Engineer: The target is an AraC-type arabinose-binding/dimerisation domain-containing protein from metagenomes: MKPFRSFARFQIRWKEALGRPECPYLYRWTFLFFGYSIRLHHWLKSDDRRCFHDHSSSLISIILRGHYINVTPTGRHHVKAGSIWRAKAESRHYLDIPKGGAWTLLFFGRPYRKWCFWVDGHRRMRPLKYFHKYGIIQDENYQ

The starting binder is a nanobody, numbered sequentially along its chain: DVQLQASGGGSVQAGGSLRLSCVASQNLSYSYVMGWYRQVPGSQRERVALIMQDDEDYAGSVEGRFTISRDNAKNSIYLQMNNLKPEDSAVYYCRASYNKKYWGQGTQVTVSS

This is the structural model for those sequences.
Amino acid sequence: MKPFRSFARFQIRWKEALGRPECPYLYRWTFLFFGYSIRLHHWLKSDDRRCFHDHSSSLISIILRGHYINVTPTGRHHVKAGSIWRAKAESRHYLDIPKGGAWTLLFFGRPYRKWCFWVDGHRRMRPLKYFHKYGIIQDENYQ
Amino acid sequence: DVQLQASGGGSVQAGGSLRLSCVASQNLSYSYVMGWYRQVPGSQRERVALIMQDDEDYAGSVEGRFTISRDNAKNSIYLQMNNLKPEDSAVYYCRASYNKKYWGQGTQVTVSS
């Protein structure tokens, strides 16, 4: 049934903080149109580095400023400003963000699958179940 | 402390609809897992629906009938409950969690035959 899962024709999500509001790891601006999205990310800290994750659609990433390490099952790949890379939705990775952060512009297709963490190298686990079981990473230096 | 205020409960006949709202006392990050639980007297609190970012998870007993949604601009989540059944009668609690769990006060939902 598709009517309640309608993709808004246009929607803007302005400067969403991911992580703790006072110490986010990522700020995100999202423009949604007909299921597609363009996202501007200001990375301050790394992804959850306990497990790789995949995505709900294919994506294209453009690094606008800074640099980061894209960690995949095949290795660690340094990515610098000016780089463009693509990933299939099924690709597994996490980003390791060095001091100084990074700005990225991302283009996502329409979601056609549910994204997951990869646990034990072969088992997909939905994010809600993953965080329920393993907890959300806490900034140990915040207090 | 995060404070959560749930509202929208009430009495309705079977087949009817209700919409629950939960307002947080402060802007919570998009990474919080928020959701609804329900409890009947003498039973443990059970998960009804969870939302994190744009991802949703539902208990099997409510899937297809209930829809959770989130409006970060209003620090709110909602539970649209359609085609209600007498077994949906319970006190409904909203919850927000990141590394600590915060619970709202309950709102009673009563579905009569």

How does it sit?

Analyst: It has no reliably predicted placement. All structures and binding outcomes here are computed, and none comes from an assay.

Engineer: Suppose the binder carries S31N in CDR1 and Y98F in CDR3. Is it predicted to bind more poorly?

Analyst: No, about the same. Adding an amide and removing a ring hydroxyl leave the placement uncertain, so there are no contacts to interpret. The start remains the running best.

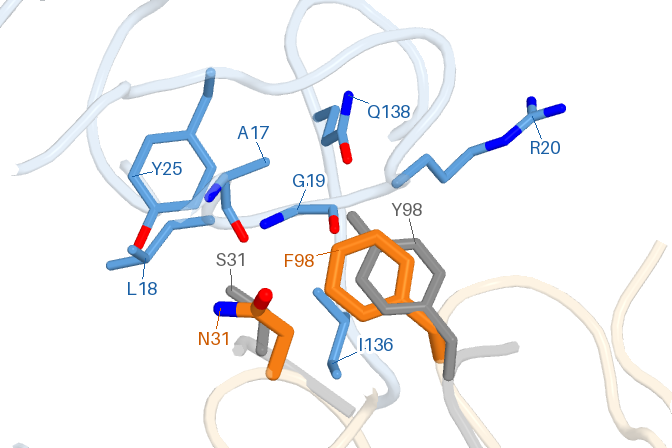
Binder substitutions S31N and Y98F near target L18, G19 and I136, with old side chains gray, new ones orange and target residues blue. These views use one predicted model apiece and draw its polar contacts as dashes; the description keeps to bonds found in a majority of the models.

Engineer: Do S29Y in CDR1 and I51Y in CDR2 weaken the interaction?

Analyst: No, the predicted interaction is essentially unaffected. Even with two more aromatic rings, the binder finds no definite position. Neither is kept.

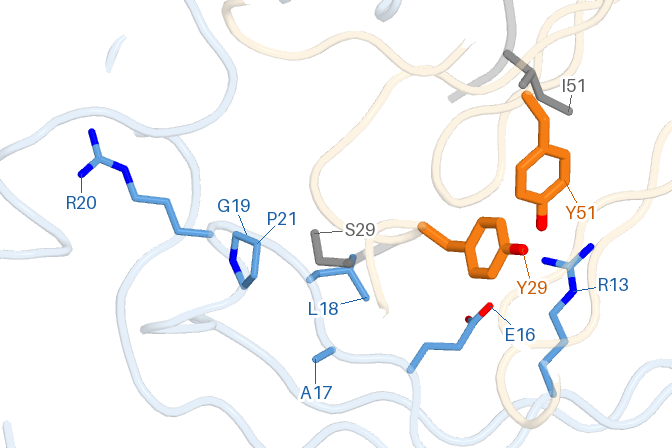
S29Y and I51Y, with target R13, E16 and L18.

Engineer: Say we put in Y30H and N99Y. Gain, loss, or no real change?

Analyst: A predicted gain, making this the running best. A pose emerges, with binder H30 in CDR1 grazing target E16 and binder Y99 in CDR3 resting against target R20. The ring may offer arginine a broader surface than asparagine can, but either substitution could be responsible.

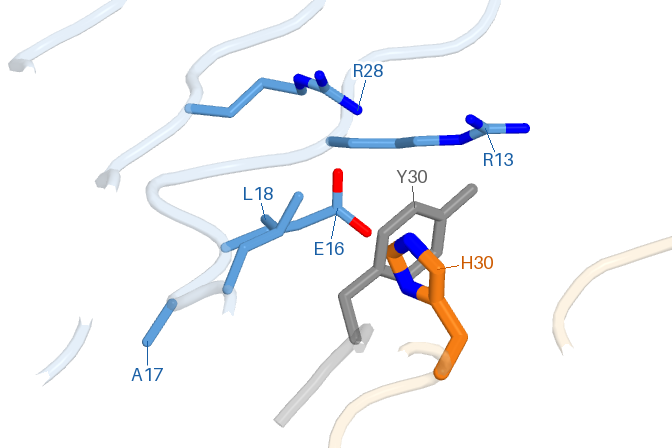
Y30H, with target E16, L18 and R28.

Engineer: Suppose we add H30R and D55Y. Is that a poorer binder?

Analyst: Yes, it is predicted to be poorer, and the pose becomes uncertain. Binder H30 only brushes target E16, but D55 in CDR2 lies against target R126 and L128 and forms a salt bridge with R126. Tyrosine cannot supply that charge, a plausible cause, though R30 may contribute. We keep neither.

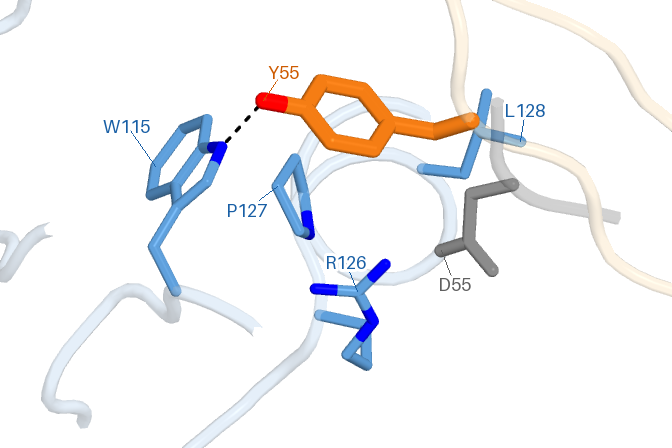
D55Y, with target R126, P127 and L128.

Engineer: Do S31N and M52Y weaken the interaction?

Analyst: No, the predicted interaction tightens, and both join the running best. Binder S31 skims target L18, G19 and I136, whereas N31 packs against L18 and hydrogen-bonds to Y25. In CDR2, Y52 retains methionine's contacts with target P127, L128 and F131, all in a helix, and also reaches W115. A broad ring seems suited to that hydrophobic patch, although the pair shares the credit. Binder V33 also gains contact with target F131 and I136, and binder D54 adds a backbone hydrogen bond to target R126.

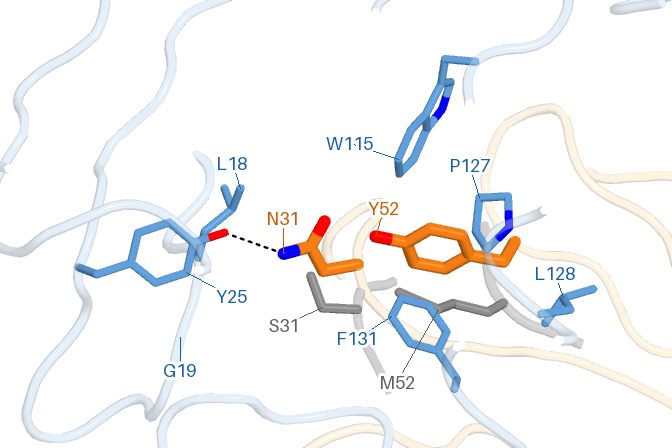
M52Y and S31N, with target L18, Y25, W115 and F131.

Engineer: Say we introduce D55K and Y98G. Which way does binding go?

Analyst: A large predicted loss, with no dependable pose, so both are dropped. Binder D55 pairs with target R126 and hydrogen-bonds to the L128 backbone, and lysine would put like charges together. Glycine also removes the Y98 side chain, which lies against target G19, I136 and I137 and hydrogen-bonds to the G19 backbone. Either change could matter.

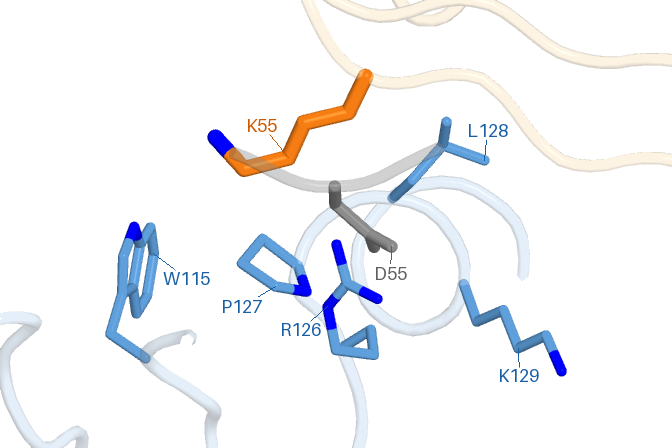
D55K, with target R126, L128 and K129.

Engineer: Suppose N31H and L50R are present. Does the binder get worse?

Analyst: No, it is predicted to be about as good, and the running best stands. Binder H31 still meets target L18 but lacks the hydrogen bond to Y25, suggesting that bond is dispensable. In CDR2, R50 touches target L128 as leucine does, perhaps through its hydrocarbon stem.

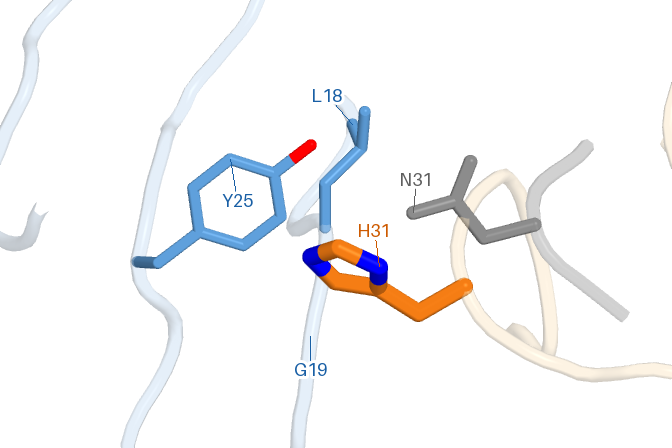
N31H, with target L18, G19 and Y25.

Engineer: Do N31Y and Y99F weaken the interaction?

Analyst: Yes, the prediction is weaker, so we discard them. Binder Y31 keeps target L18 without the Y25 bond. Binder F99 trades tyrosine's contact with target P21 for G19, R20 and I136 through Q138. However, the pose shifts, separating binder V33 from target I136 and D55 from P127, and breaking D54's backbone bond to R126. Those losses may outweigh the new packing.

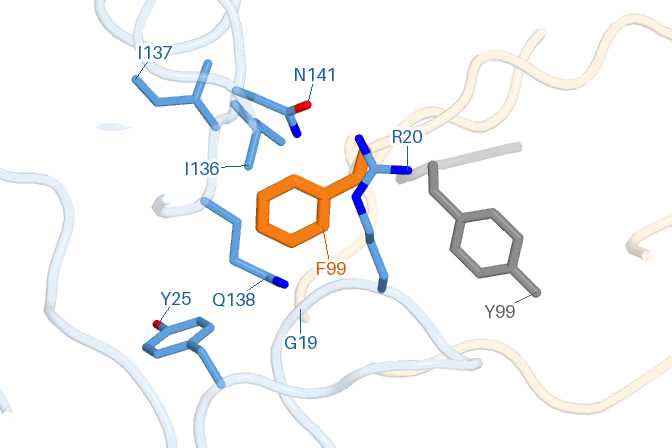
Y99F, with target G19, R20, I136 and Q138.

Engineer: Say we make H30D and K100Y. Gain, loss, or neither?

Analyst: A computed gain, and this variant becomes the running best. The pose moves, and binder Y100 in CDR3 packs against target P21 and hydrogen-bonds to E22, where lysine has no steady partner. Binder D30 gives up histidine's bonds to target E16 and R28 and its L18 contact, only grazing R13 and R28. A negative charge may suit those arginines, but the two effects cannot be separated.

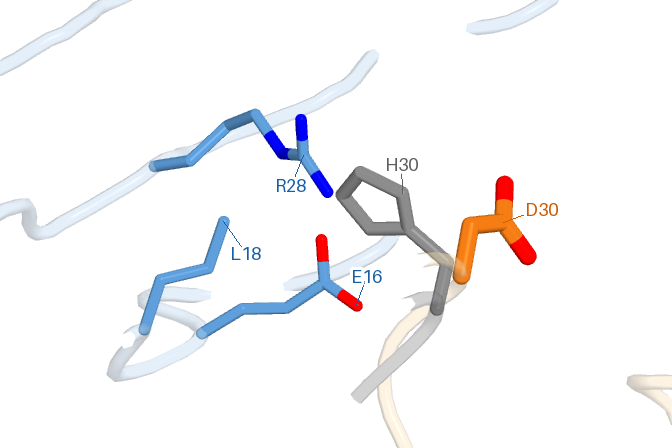
H30D, with target E16, L18 and R28.

Engineer: Suppose we try N31I and Y98S. A poorer binder?

Analyst: No, about as good in the prediction, and neither is adopted. Binder I31 retains target L18 but not the Y25 bond. Binder S98 merely brushes target I136, giving up tyrosine's packing on L18, G19, I136 and I137 and its bonds to G19 and Y25. Binder S29 gains a hydrogen bond to target E16. Despite its many contacts, Y98 appears replaceable.

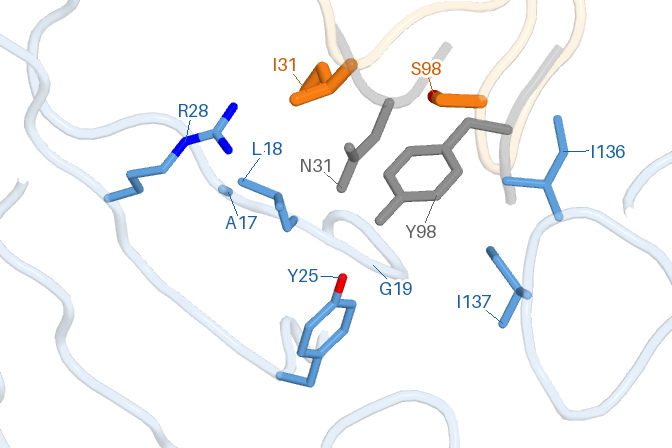
Y98S and N31I, with target L18, G19, Y25 and I136.

Engineer: Do S97G and Y98N, both in CDR3, weaken the interaction?

Analyst: No, it is predicted to tighten, and both enter the running best. Binder G97 loses serine's faint touch on target I136, and N98 exchanges tyrosine's network for contact with target P21. As the pose shifts, binder N31 hydrogen-bonds to target R28 and Y32 to the A17 backbone, while binder Y99 leaves target I137 and Y100 loses its E22 bond. Smaller CDR3 side chains may let CDR1 settle against the target's strands.

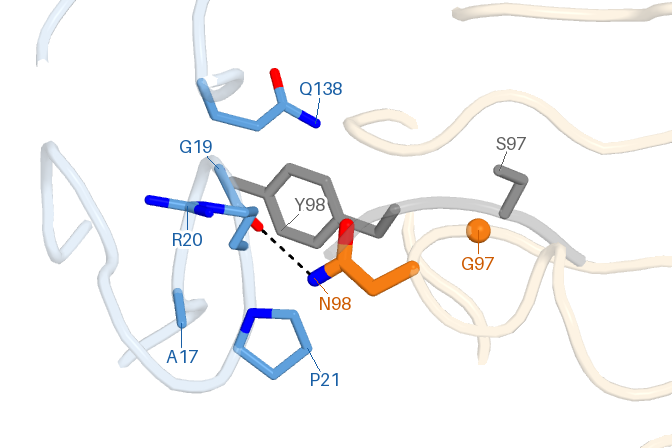
Y98N and S97G, with the old binder laid onto the new pose, near target G19, R20 and P21.

Engineer: Say we engineer in L50E and Y52E. What happens to binding?

Analyst: A large predicted loss, so neither stays. Binder E52 holds only target L128, losing W115, P127 and F131. In the shifted pose, binder E50 leaves L128 to hydrogen-bond with target H132, which binder R47 also touches. Binder N31 and Y32 lose their bonds to the strands, and N31 leaves target L18. A carboxylate is probably a poor match for the patch that Y52 covers.

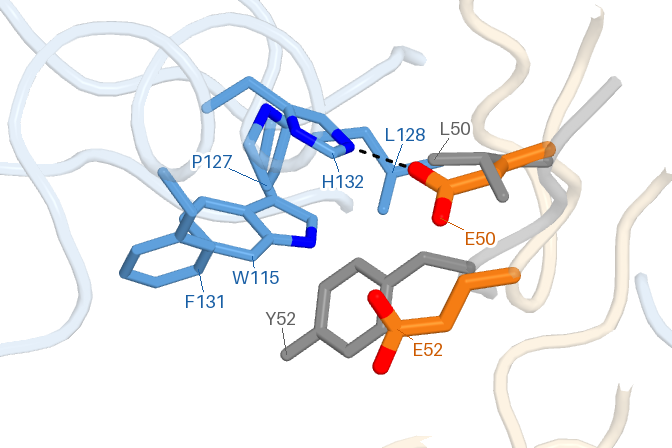
Y52E and L50E, with target W115, L128, F131 and H132.

Engineer: Suppose Y32G and L50H are present. Does binding suffer?

Analyst: No, predicted binding is about the same, and the running best is unchanged. Binder G32 loses the bond to target A17. Binder H50 keeps target L128 and adds packing and a hydrogen bond with Y142, while binder N98 reaches target D139. These changes may offset each other, or each may matter little.

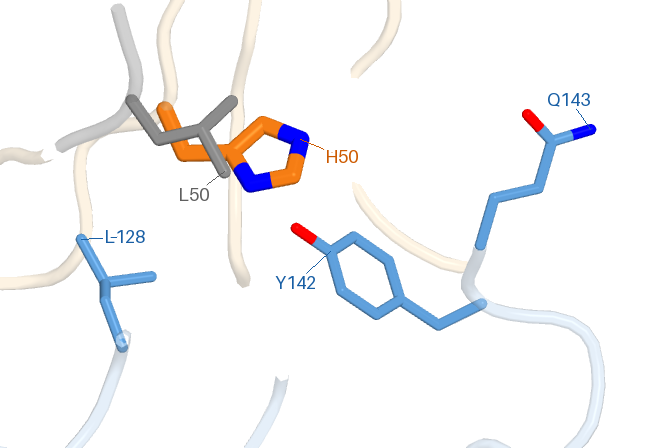
L50H, with target L128, Y142 and Q143.

Engineer: Do Y52I and E56Q, both in CDR2, weaken the interaction?

Analyst: Yes, greatly, according to the prediction, and both are set aside. Binder Q56 grazes target L128 just as glutamate does, but I52 retains only L128 of tyrosine's partners. The pose shifts, taking binder V33 off target F131, breaking N31's bond to R28 and bringing binder D30 near the like-charged target E16. Hydrophobicity alone seems insufficient at 52 without the ring's reach.

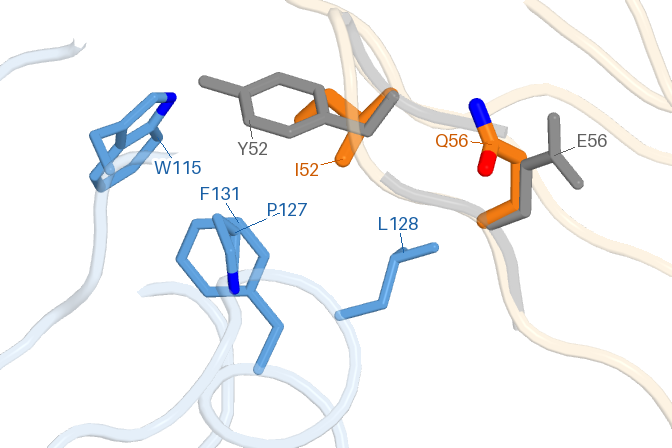
Y52I and E56Q, with target W115, P127, L128 and F131.

Engineer: Say we build in S29Y and V33G, both in CDR1. Gain, loss, or no real change?

Analyst: A predicted loss, so they are not retained. Binder Y29 replaces serine's hydrogen bond to target E16 with packing on R13 and E16. Glycine forfeits valine's contacts with target L128 and F131, probably leaving a gap. The pose also moves, and binder Y32 loses its bond to target A17.

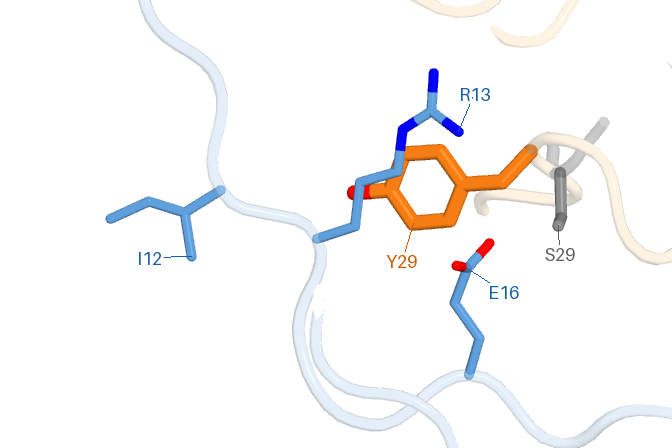
S29Y, with target I12, R13 and E16.

Engineer: Suppose we use V33Y and Q53L. Is the binder poorer?

Analyst: Yes, it is predicted to be far poorer, and we keep neither. Binder Y33 still meets target L128 and F131, but L53 in CDR2 cannot make glutamine's hydrogen bond to target W115. The pose shifts: binder D30 switches its salt bridge from target R13 to R28, N31 swaps R28 for the G19 backbone, Y32 loses A17, and Y99 gains I136. Extra bulk at 33 or the missing W115 bond could explain it.

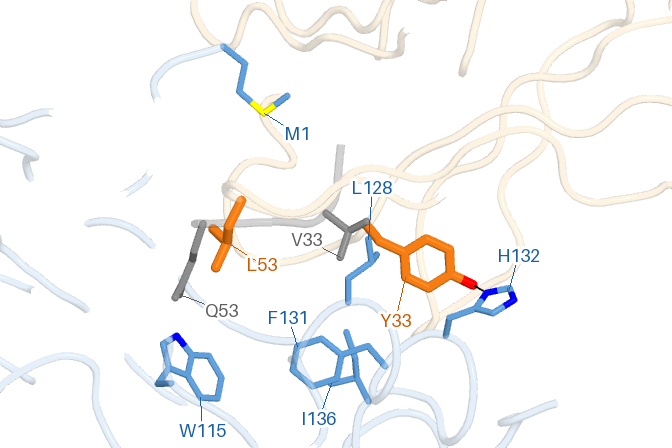
V33Y and Q53L, with target W115, L128 and F131.

Engineer: Do V33I and Y52S weaken the interaction?

Analyst: Yes, the predicted weakening is large, and no reliable pose remains. Both original binder residues contact target L128 and F131, with Y52 also covering W115 and P127. Serine is probably too small to span that surface, while isoleucine's own effect is unknown. Both are dropped.

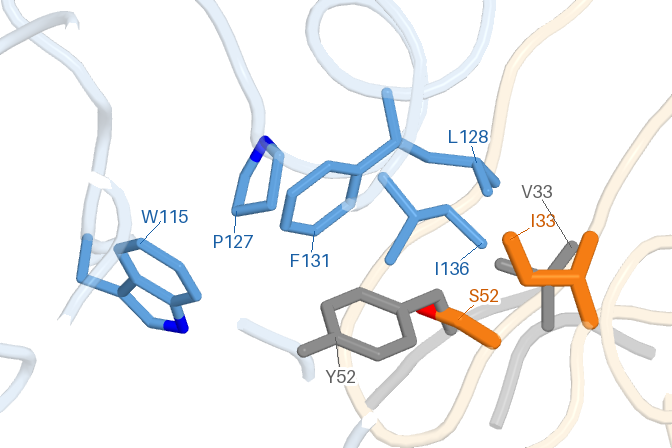
Y52S and V33I, with target W115, L128 and F131.

Engineer: Which design is best overall?

Analyst: The one carrying Y30D, S31N, M52Y, S97G, Y98N, N99Y and K100Y: DVQLQASGGGSVQAGGSLRLSCVASQNLSDNYVMGWYRQVPGSQRERVALIYQDDEDYAGSVEGRFTISRDNAKNSIYLQMNNLKPEDSAVYYCRAGNYYKYWGQGTQVTVSS

It is predicted to bind far better than the start, with moderate confidence in its interface.

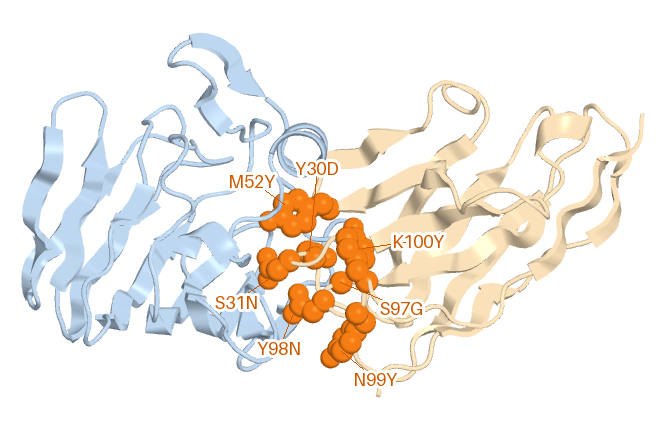
The final complex, with the target pale blue, the binder pale orange and side chains that differ from the start as orange spheres.

Engineer: What does this target want from a binder?

Analyst: The predictions favor hydrophobic cover for target W115, P127, L128 and F131, supplied by a broad aromatic at binder 52 and a compact valine at 33. Beside these, they favor aspartates at 54 and 55 pairing with target R126, and Q53 hydrogen-bonding to W115.

Along the target's strands, they favor polar CDR1 partners: binder S29 for E16, D30 for R13, and N31 for E16 and R28 while it packs on L18. In CDR3, they favor the smaller G97 and N98 pair, with N98 against target P21. Binder positions 31, 32 and 50 tolerate some variation.

They argue against shrinking or charging Y52, removing D55's negative charge, or resizing V33, though each warning rests on paired substitutions. Extra contacts are also no sure predicted gain when they displace the rest of the interface.